User: What is the target?

Reply: It is a C1q domain-containing protein from the mussel Mytilus, possibly just one domain of it.

User: Here are the sequences.

Target: MPAFTASLSSAQNINANDVVTFDKVWTKNGNHYDPNTGIFQAPREGLYHVSTTVMSASGKNVFVHIWQNENKTVALYPGPGYSEATANMVLHLKKGDKVTVRGGDNPDLFSSSENYCLFSAYLIA

Starting minibinder: MVEREIREGDLVAVVERNGDERTVTVEFRIDGEIFVVRLDVSGKTDEEIEEKAREAIRILREMIRAR

Predicted structure:
Amino acid sequence: MPAFTASLSSAQNINANDVVTFDKVWTKNGNHYDPNTGIFQAPREGLYHVSTTVMSASGKNVFVHIWQNENKTVALYPGPGYSEATANMVLHLKKGDKVTVRGGDNPDLFSSSENYCLFSAYLIA
Amino acid sequence: MVEREIREGDLVAVVERNGDERTVTVEFRIDGEIFVVRLDVSGKTDEEIEEKAREAIRILREMIRAR
Repeated sequence: MPAFTASLSSAQNINANDVVTFDKVWTKNGNHYDPNTGIFQAPREGLYHVSTTVMSASGKNVFVHIWQNENKTVALYPGPGYSEATANMVLHLKKGDKVTVRGGDNPDLFSSSENYCLFSAYLIA
Repeated sequence: MVEREIREGDLVAVVERNGDERTVTVEFRIDGEIFVVRLDVSGKTDEEIEEKAREAIRILREMIRAR
């Protein structure tokens, strides 16, 4: 069944609306998440659990959204000082729907070899 | 555009329309975590939407309990 978990292995500073590329893939079933593009594409219609954690850098907040296709769903907006925010979502996705994490106005994500930022999804049923 | 809200206890399911798409969403935020259920209700009747809203609320309560 479709599943993946990926993290950021280092800080990623991007432009507004750019896709965050969670480069370190921990677990996958199928090849539905592409670490080079940061896109998860649902291979089947169903209910998916989707989760994302982001962390801010010391002097800046970070602002990102989780997108379904070209539509924003929720924002993650932790304050400065290595603060974390997590979204835990159950989304109805159609076959071919794309889920991404994209930068907002302050799109500087902090991470390191300790893997502070995560992106995960799996089909529930 | 918000079309209606369906309340059950401390949770509110919000029905929104965006073009041809309609969704029902329920959210709950605690500390640094956000819990969300969003279901597609495009093409469904008002009665079906209400049932999906209750389903979304039930799913969200289960997510919170599973913490």

Where is the site?

Reply: It lies mainly on target strands, around T73 to L76 and E84 to H92, with K94 in a loop. The binder's fourth strand pairs with target T86, N88, V90 and H92 through backbone hydrogen bonds, and its helix rests alongside. All structures and binding effects here are computed estimates, untested by experiment.

User: Take each mutant against the best design so far. Does G32→Y make a better or a worse binder?

Reply: Neither; it is predicted to stay comparable. This loop position keeps its backbone hydrogen bond with target T86, and the ring gains no contact. Binder I34 loses a hydrogen bond to target N88, at little apparent cost.

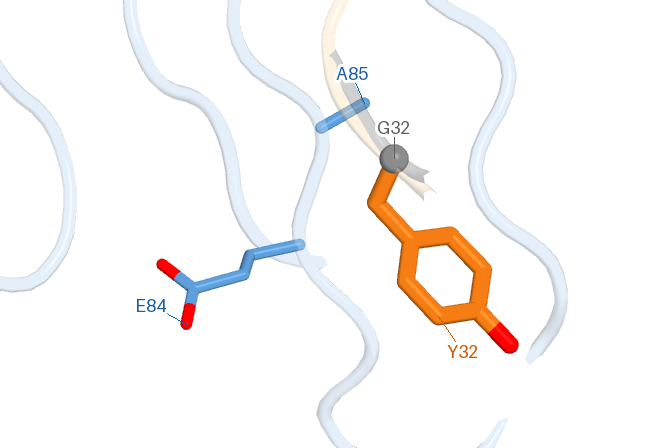
G32→Y near target E84 and A85, with the old side chain gray, the new one orange and target residues blue. Only one of the repeated predictions is pictured each time, with dashes for its possible hydrogen bonds; the discussion ignores those that don't recur across predictions.

User: Does E33→D give better affinity?

Reply: No, predicted affinity is about equal. Both acids on the fourth strand only graze target T86 and N88, so shortening the side chain probably gives up little.

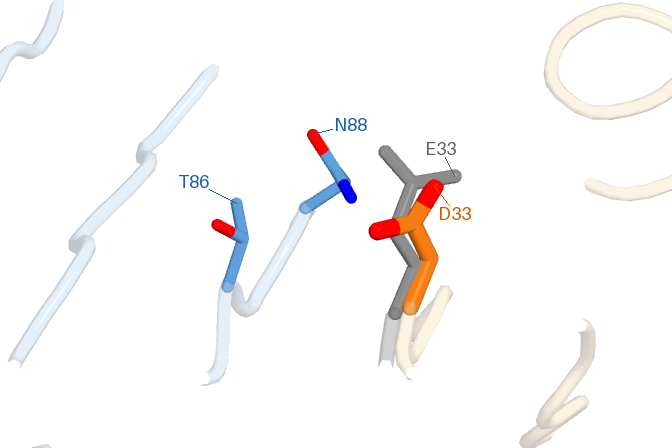
E33→D beside target T86 and N88.

User: Suppose V37→Y were present. Would it be a poorer binder?

Reply: Yes, a poorer one in the prediction. Valine on the pairing strand rests against target V90, whereas the mutant has no reliable placement. An aromatic ring may be too bulky here.

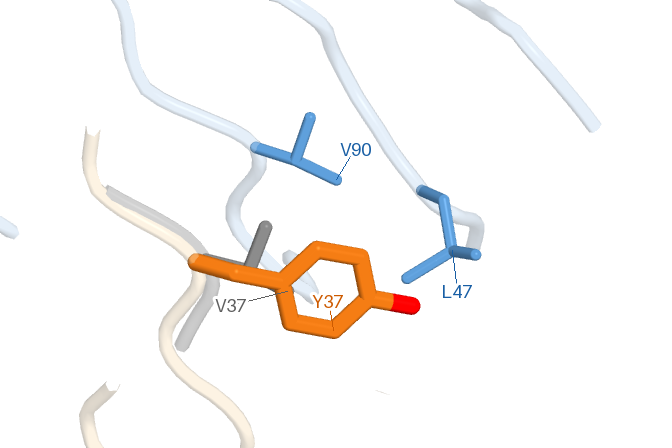
V37→Y with target L47 and V90.

User: Would the M63→I mutant lose grip?

Reply: Yes, its modeled grip loosens. Methionine reaches from the helix to target N88, M89 and V90. With isoleucine the pose is uncertain, perhaps because a shorter, branched chain cannot follow that surface.

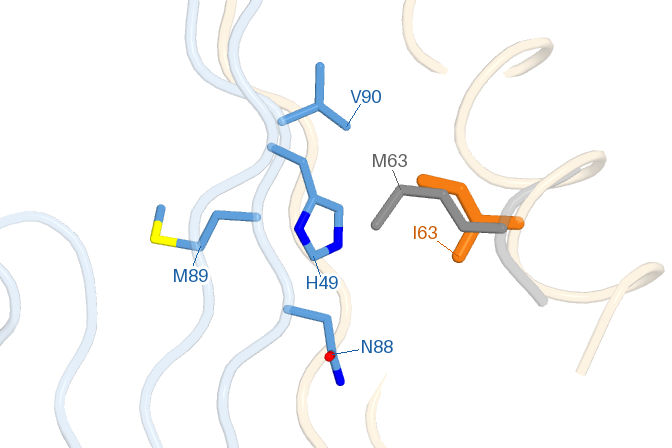
M63→I facing target N88, M89 and V90.

User: Would binding suffer with N18→Y?

Reply: No, it is expected to hold steady. On the second strand, asparagine skims target N71 and tyrosine settles against it, but the fuller contact brings no clear benefit.

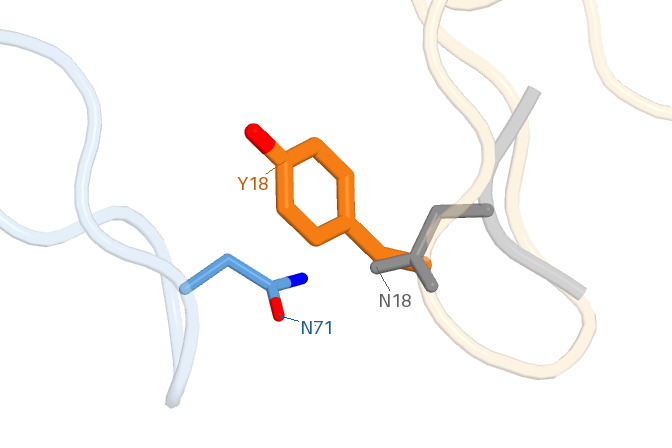
N18→Y next to target N71.

User: Does binding get worse or better with E33→D, F35→Q and R38→H together?

Reply: Worse, by the prediction, with no dependable pose. Binder F35 lay against target N88, while R38 touched target T73 and paired with the backbone of V90 and H92. E33→D was neutral alone, which casts suspicion on the other two without separating them.

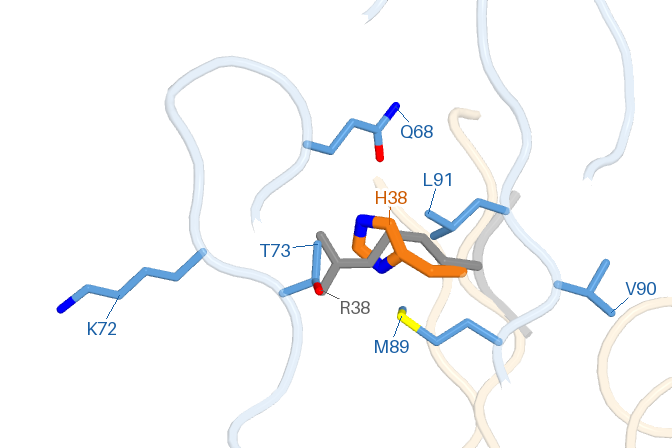
R38→H among target Q68, T73, V90 and L91.

User: Do E33→R, V37→T and L39→Y make a better or a worse binder?

Reply: A far worse one, as modeled, and its placement is unresolved. Binder E33 only brushed target T86 and N88, as L39 did target L47 and H92. Threonine puts a hydroxyl where valine met the greasy target V90, a plausible cost, though no substitution is isolated.

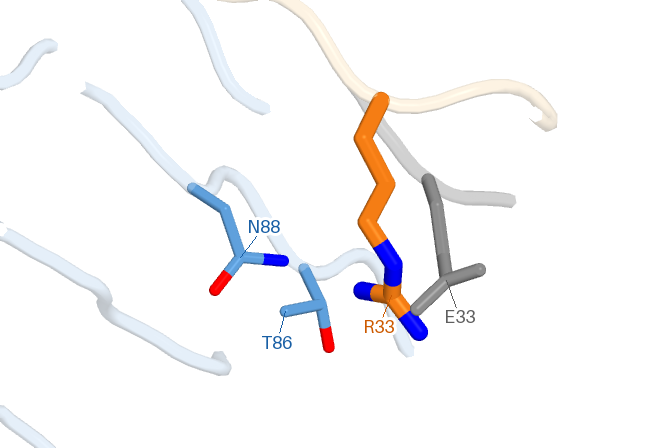
E33→R near target T86 and N88.

User: Do E33→S, R38→I and D40→R give better affinity?

Reply: No, predicted affinity is far poorer, with no settled pose. Binder D40 leaned on target H92 and formed a salt bridge with target K94, which arginine could repel. Isoleucine also replaces the long side chain that reached target T73, so the blame may be shared.

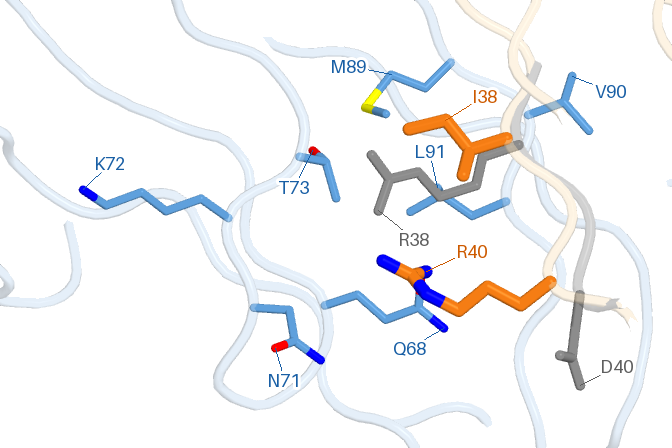
R38→I and D40→R with target Q68, N71, T73 and L91.

User: Would V37→L make it a poorer binder?

Reply: Yes, a poorer one is predicted, and the fit against target V90 becomes uncertain. Leucine is hydrophobic too, so this result and the tyrosine one suggest that valine's compact, strand-favoring shape matters.

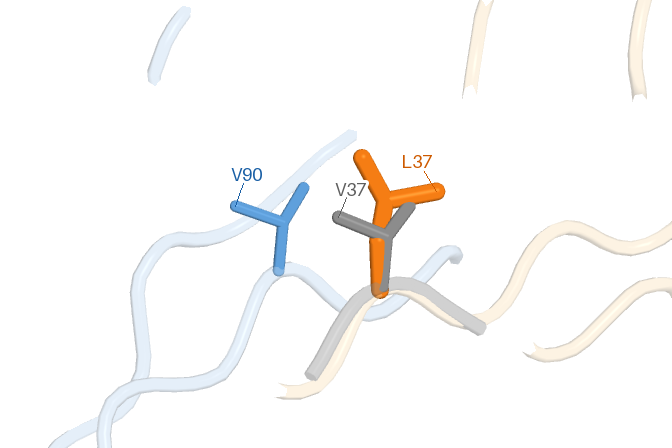
V37→L opposite target V90.

User: Would the I34→V mutant lose grip?

Reply: No, its modeled grip tightens. This strand position keeps its backbone pairing with target T86 and N88, gives up a further hydrogen bond to N88, and now nestles against target V74 and A87. Dropping a carbon may let the strand seat better. This becomes the best design so far.

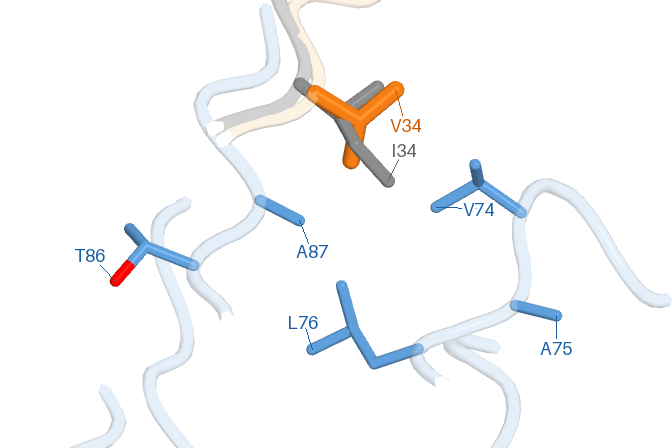
I34→V among target V74, T86 and A87.

User: With V34 in place, would binding suffer from R29→L?

Reply: Yes, predicted binding suffers greatly, leaving no credible pose. Arginine reaches from the third strand to hydrogen bond with the backbone of target A75, which leucine's side chain cannot do.

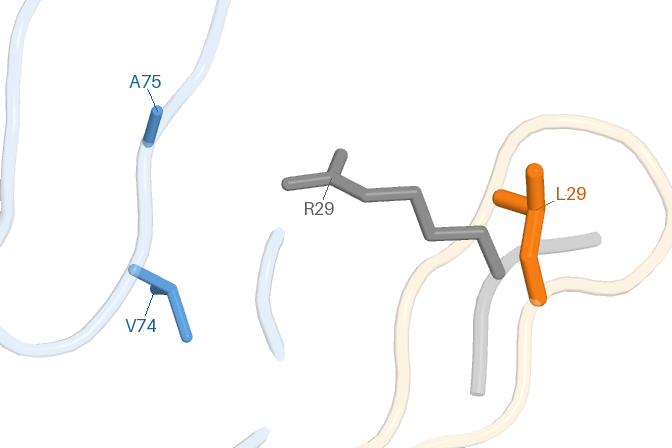
R29→L beside target V74 and A75.

User: Does binding get worse or better with E21→T, R29→W and M63→Q?

Reply: Much worse, by the prediction, with the pose in doubt. Binder E21 hardly met target N71, but R29 bonded to target A75 and M63 covered target N88 to V90. Changing either of those last two has already hurt, so both may contribute.

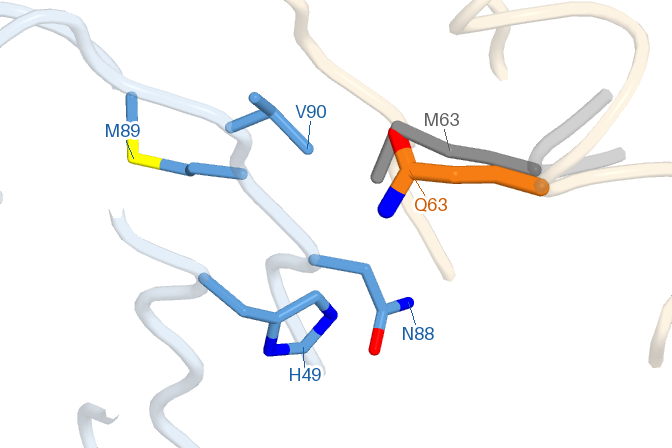
M63→Q facing target N88, M89 and V90.

User: Do R29→Q, L39→Y and D40→K make a better or a worse binder?

Reply: A far worse one, as computed, without a trustworthy pose. Glutamine may be too short to reach target A75, tyrosine enlarges a marginal contact with target L47 and H92, and lysine puts like charge near target K94. Their effects cannot be separated.

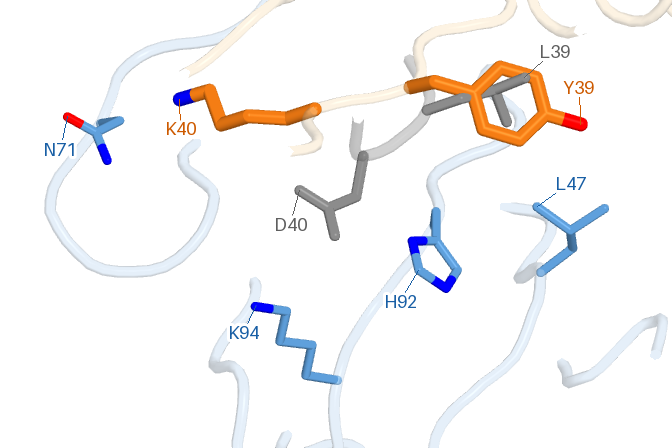
L39→Y and D40→K with target L47, H92 and K94.

User: Does R38→N give better affinity?

Reply: No, predicted affinity is poorer. Asparagine keeps the same backbone hydrogen bonds with target V90 and H92, so the contacts leave the drop unexplained.

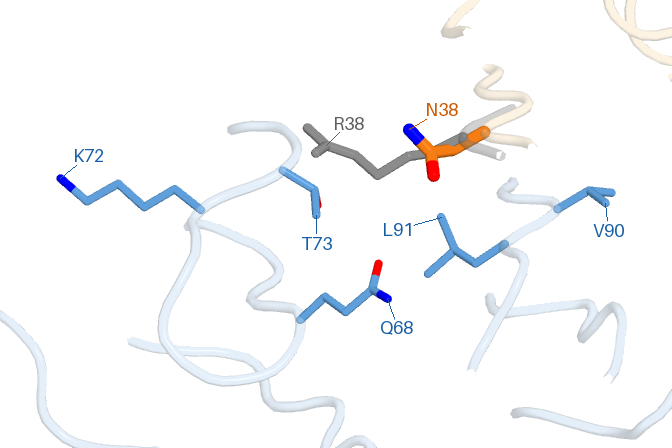
R38→N near target Q68, T73, V90 and L91.

User: Would G32→N make it a poorer binder?

Reply: No, a better one is predicted. The loop still pairs with target T86 and adds a hydrogen bond to the backbone of target E84. A short amide seems to suit a spot where tyrosine gained nothing. N32 joins V34 in the best design so far.

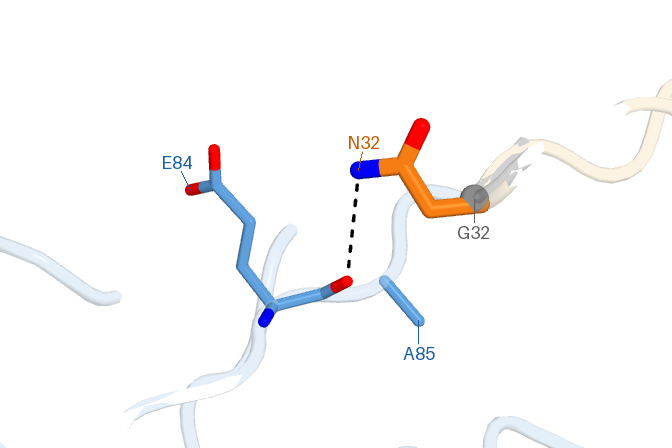
G32→N beside target E84 and A85.

User: Would the F35→S mutant lose grip?

Reply: Yes, its modeled grip loosens sharply. Phenylalanine on the pairing strand lies against target N88, which serine scarcely reaches. The ring's broad surface probably matters even against a polar partner.

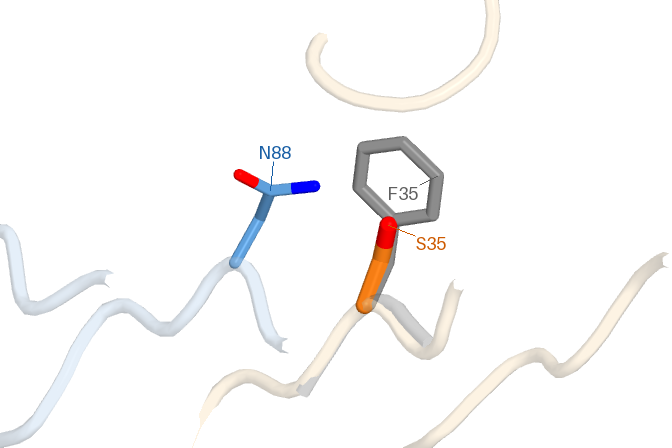
F35→S opposite target N88.

User: Would binding suffer with T25→L, V36→G and I59→R?

Reply: No, predicted binding actually improves. Glycine surrenders valine's contacts with target V74 and M89 but keeps the backbone pairing with target N88 and V90. On the third strand, leucine lightly touches target T73 and M89, where threonine had no lasting contact. Arginine on the helix meets target V90 as isoleucine did.

Binder E27 also comes to rest on target V74, and binder R38 gains a hydrogen bond to target Q68. Glycine may make room for closer seating, but no substitution can be credited alone. All three are carried forward.

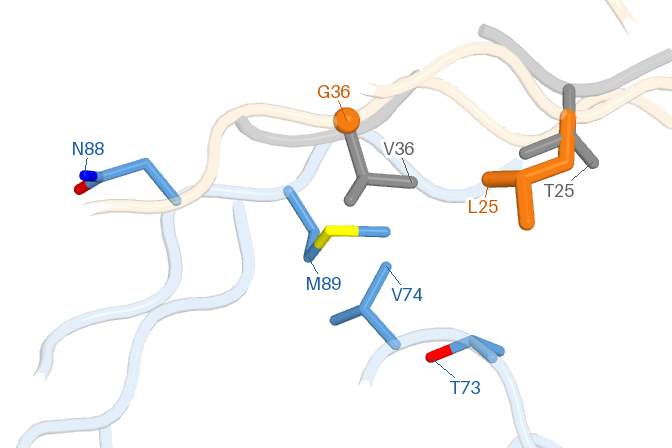
V36→G and T25→L with target T73, V74, N88 and M89.

User: Does binding get worse or better with E27→S, D40→T and M63→L?

Reply: Far worse, by the prediction, with no convincing pose. Serine shortens the side chain lying on target V74, threonine removes the charge paired with target K94, and leucine reshapes the contact with target N88 and V90. Any could matter.

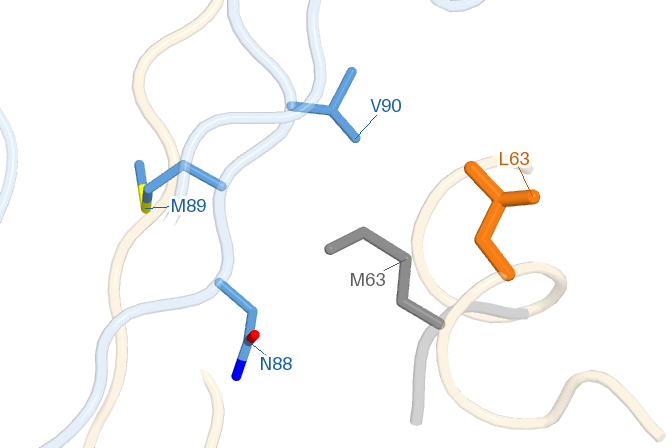
M63→L, overlaid on the earlier design's pose, with target N88, M89 and V90.

User: Does D40→T alone make a better or a worse binder?

Reply: A far worse one, as modeled, again without a firm placement. Aspartate touched and hydrogen bonded with target H92 and formed the salt bridge with target K94. Every mutant lacking this acid fares badly, suggesting that the charge pair anchors this end of the strand.

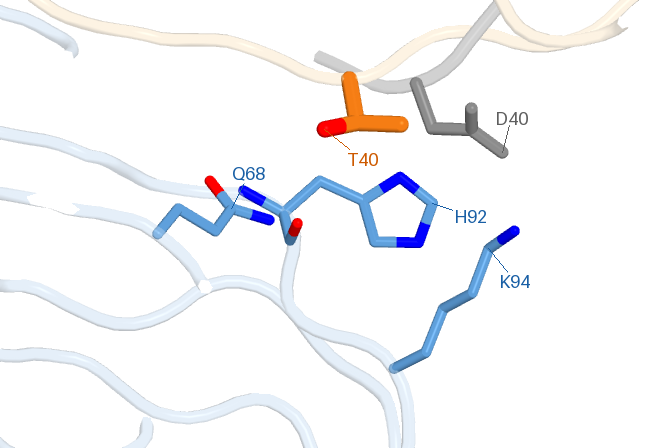
D40→T, overlaid on the earlier design's pose, with target Q68, H92 and K94.

User: Which design is best overall?

Reply: The one carrying T25→L, G32→N, I34→V, V36→G and I59→R. It is predicted to bind far better than the start, with a confidently modeled interface.

Its sequence is: MVEREIREGDLVAVVERNGDERTVLVEFRIDNEVFGVRLDVSGKTDEEIEEKAREAIRRLREMIRAR

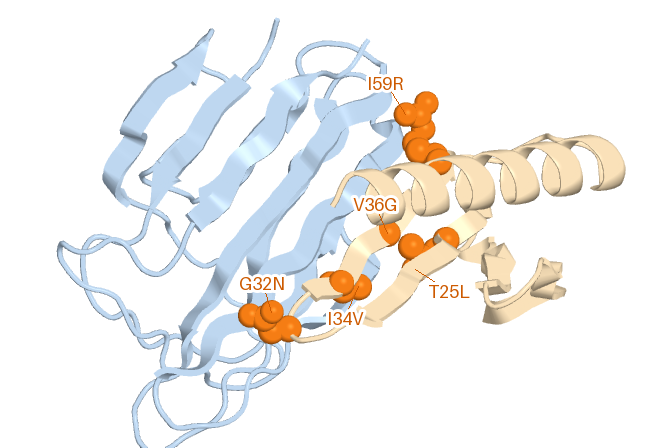
The final complex, with the target pale blue, the binder pale orange and side chains that differ from the start as orange spheres.

User: What does this target want from a binder?

Reply: The predictions favor a strand paired along target T86 to H92 and secured by polar contacts at both ends. At one end, binder N32 and R29 reach the backbone of target E84 and A75. At the other, binder D40 meets target K94, and the long binder R38 reaches target Q68.

In between, they favor compact valines at binder 34 and 37, against target V74 and A87 and against V90 respectively, with an aromatic ring at 35 over target N88 and a flexible methionine at 63 over target N88 and V90. Binder L25, G36 and R59 are supported only as a set, while 18 and 33 tolerate the single substitutions tried.

The predictions argue against enlarging binder 37, shrinking 35, replacing M63 with a branched side chain, or giving up R29, R38 or the negative charge at 40.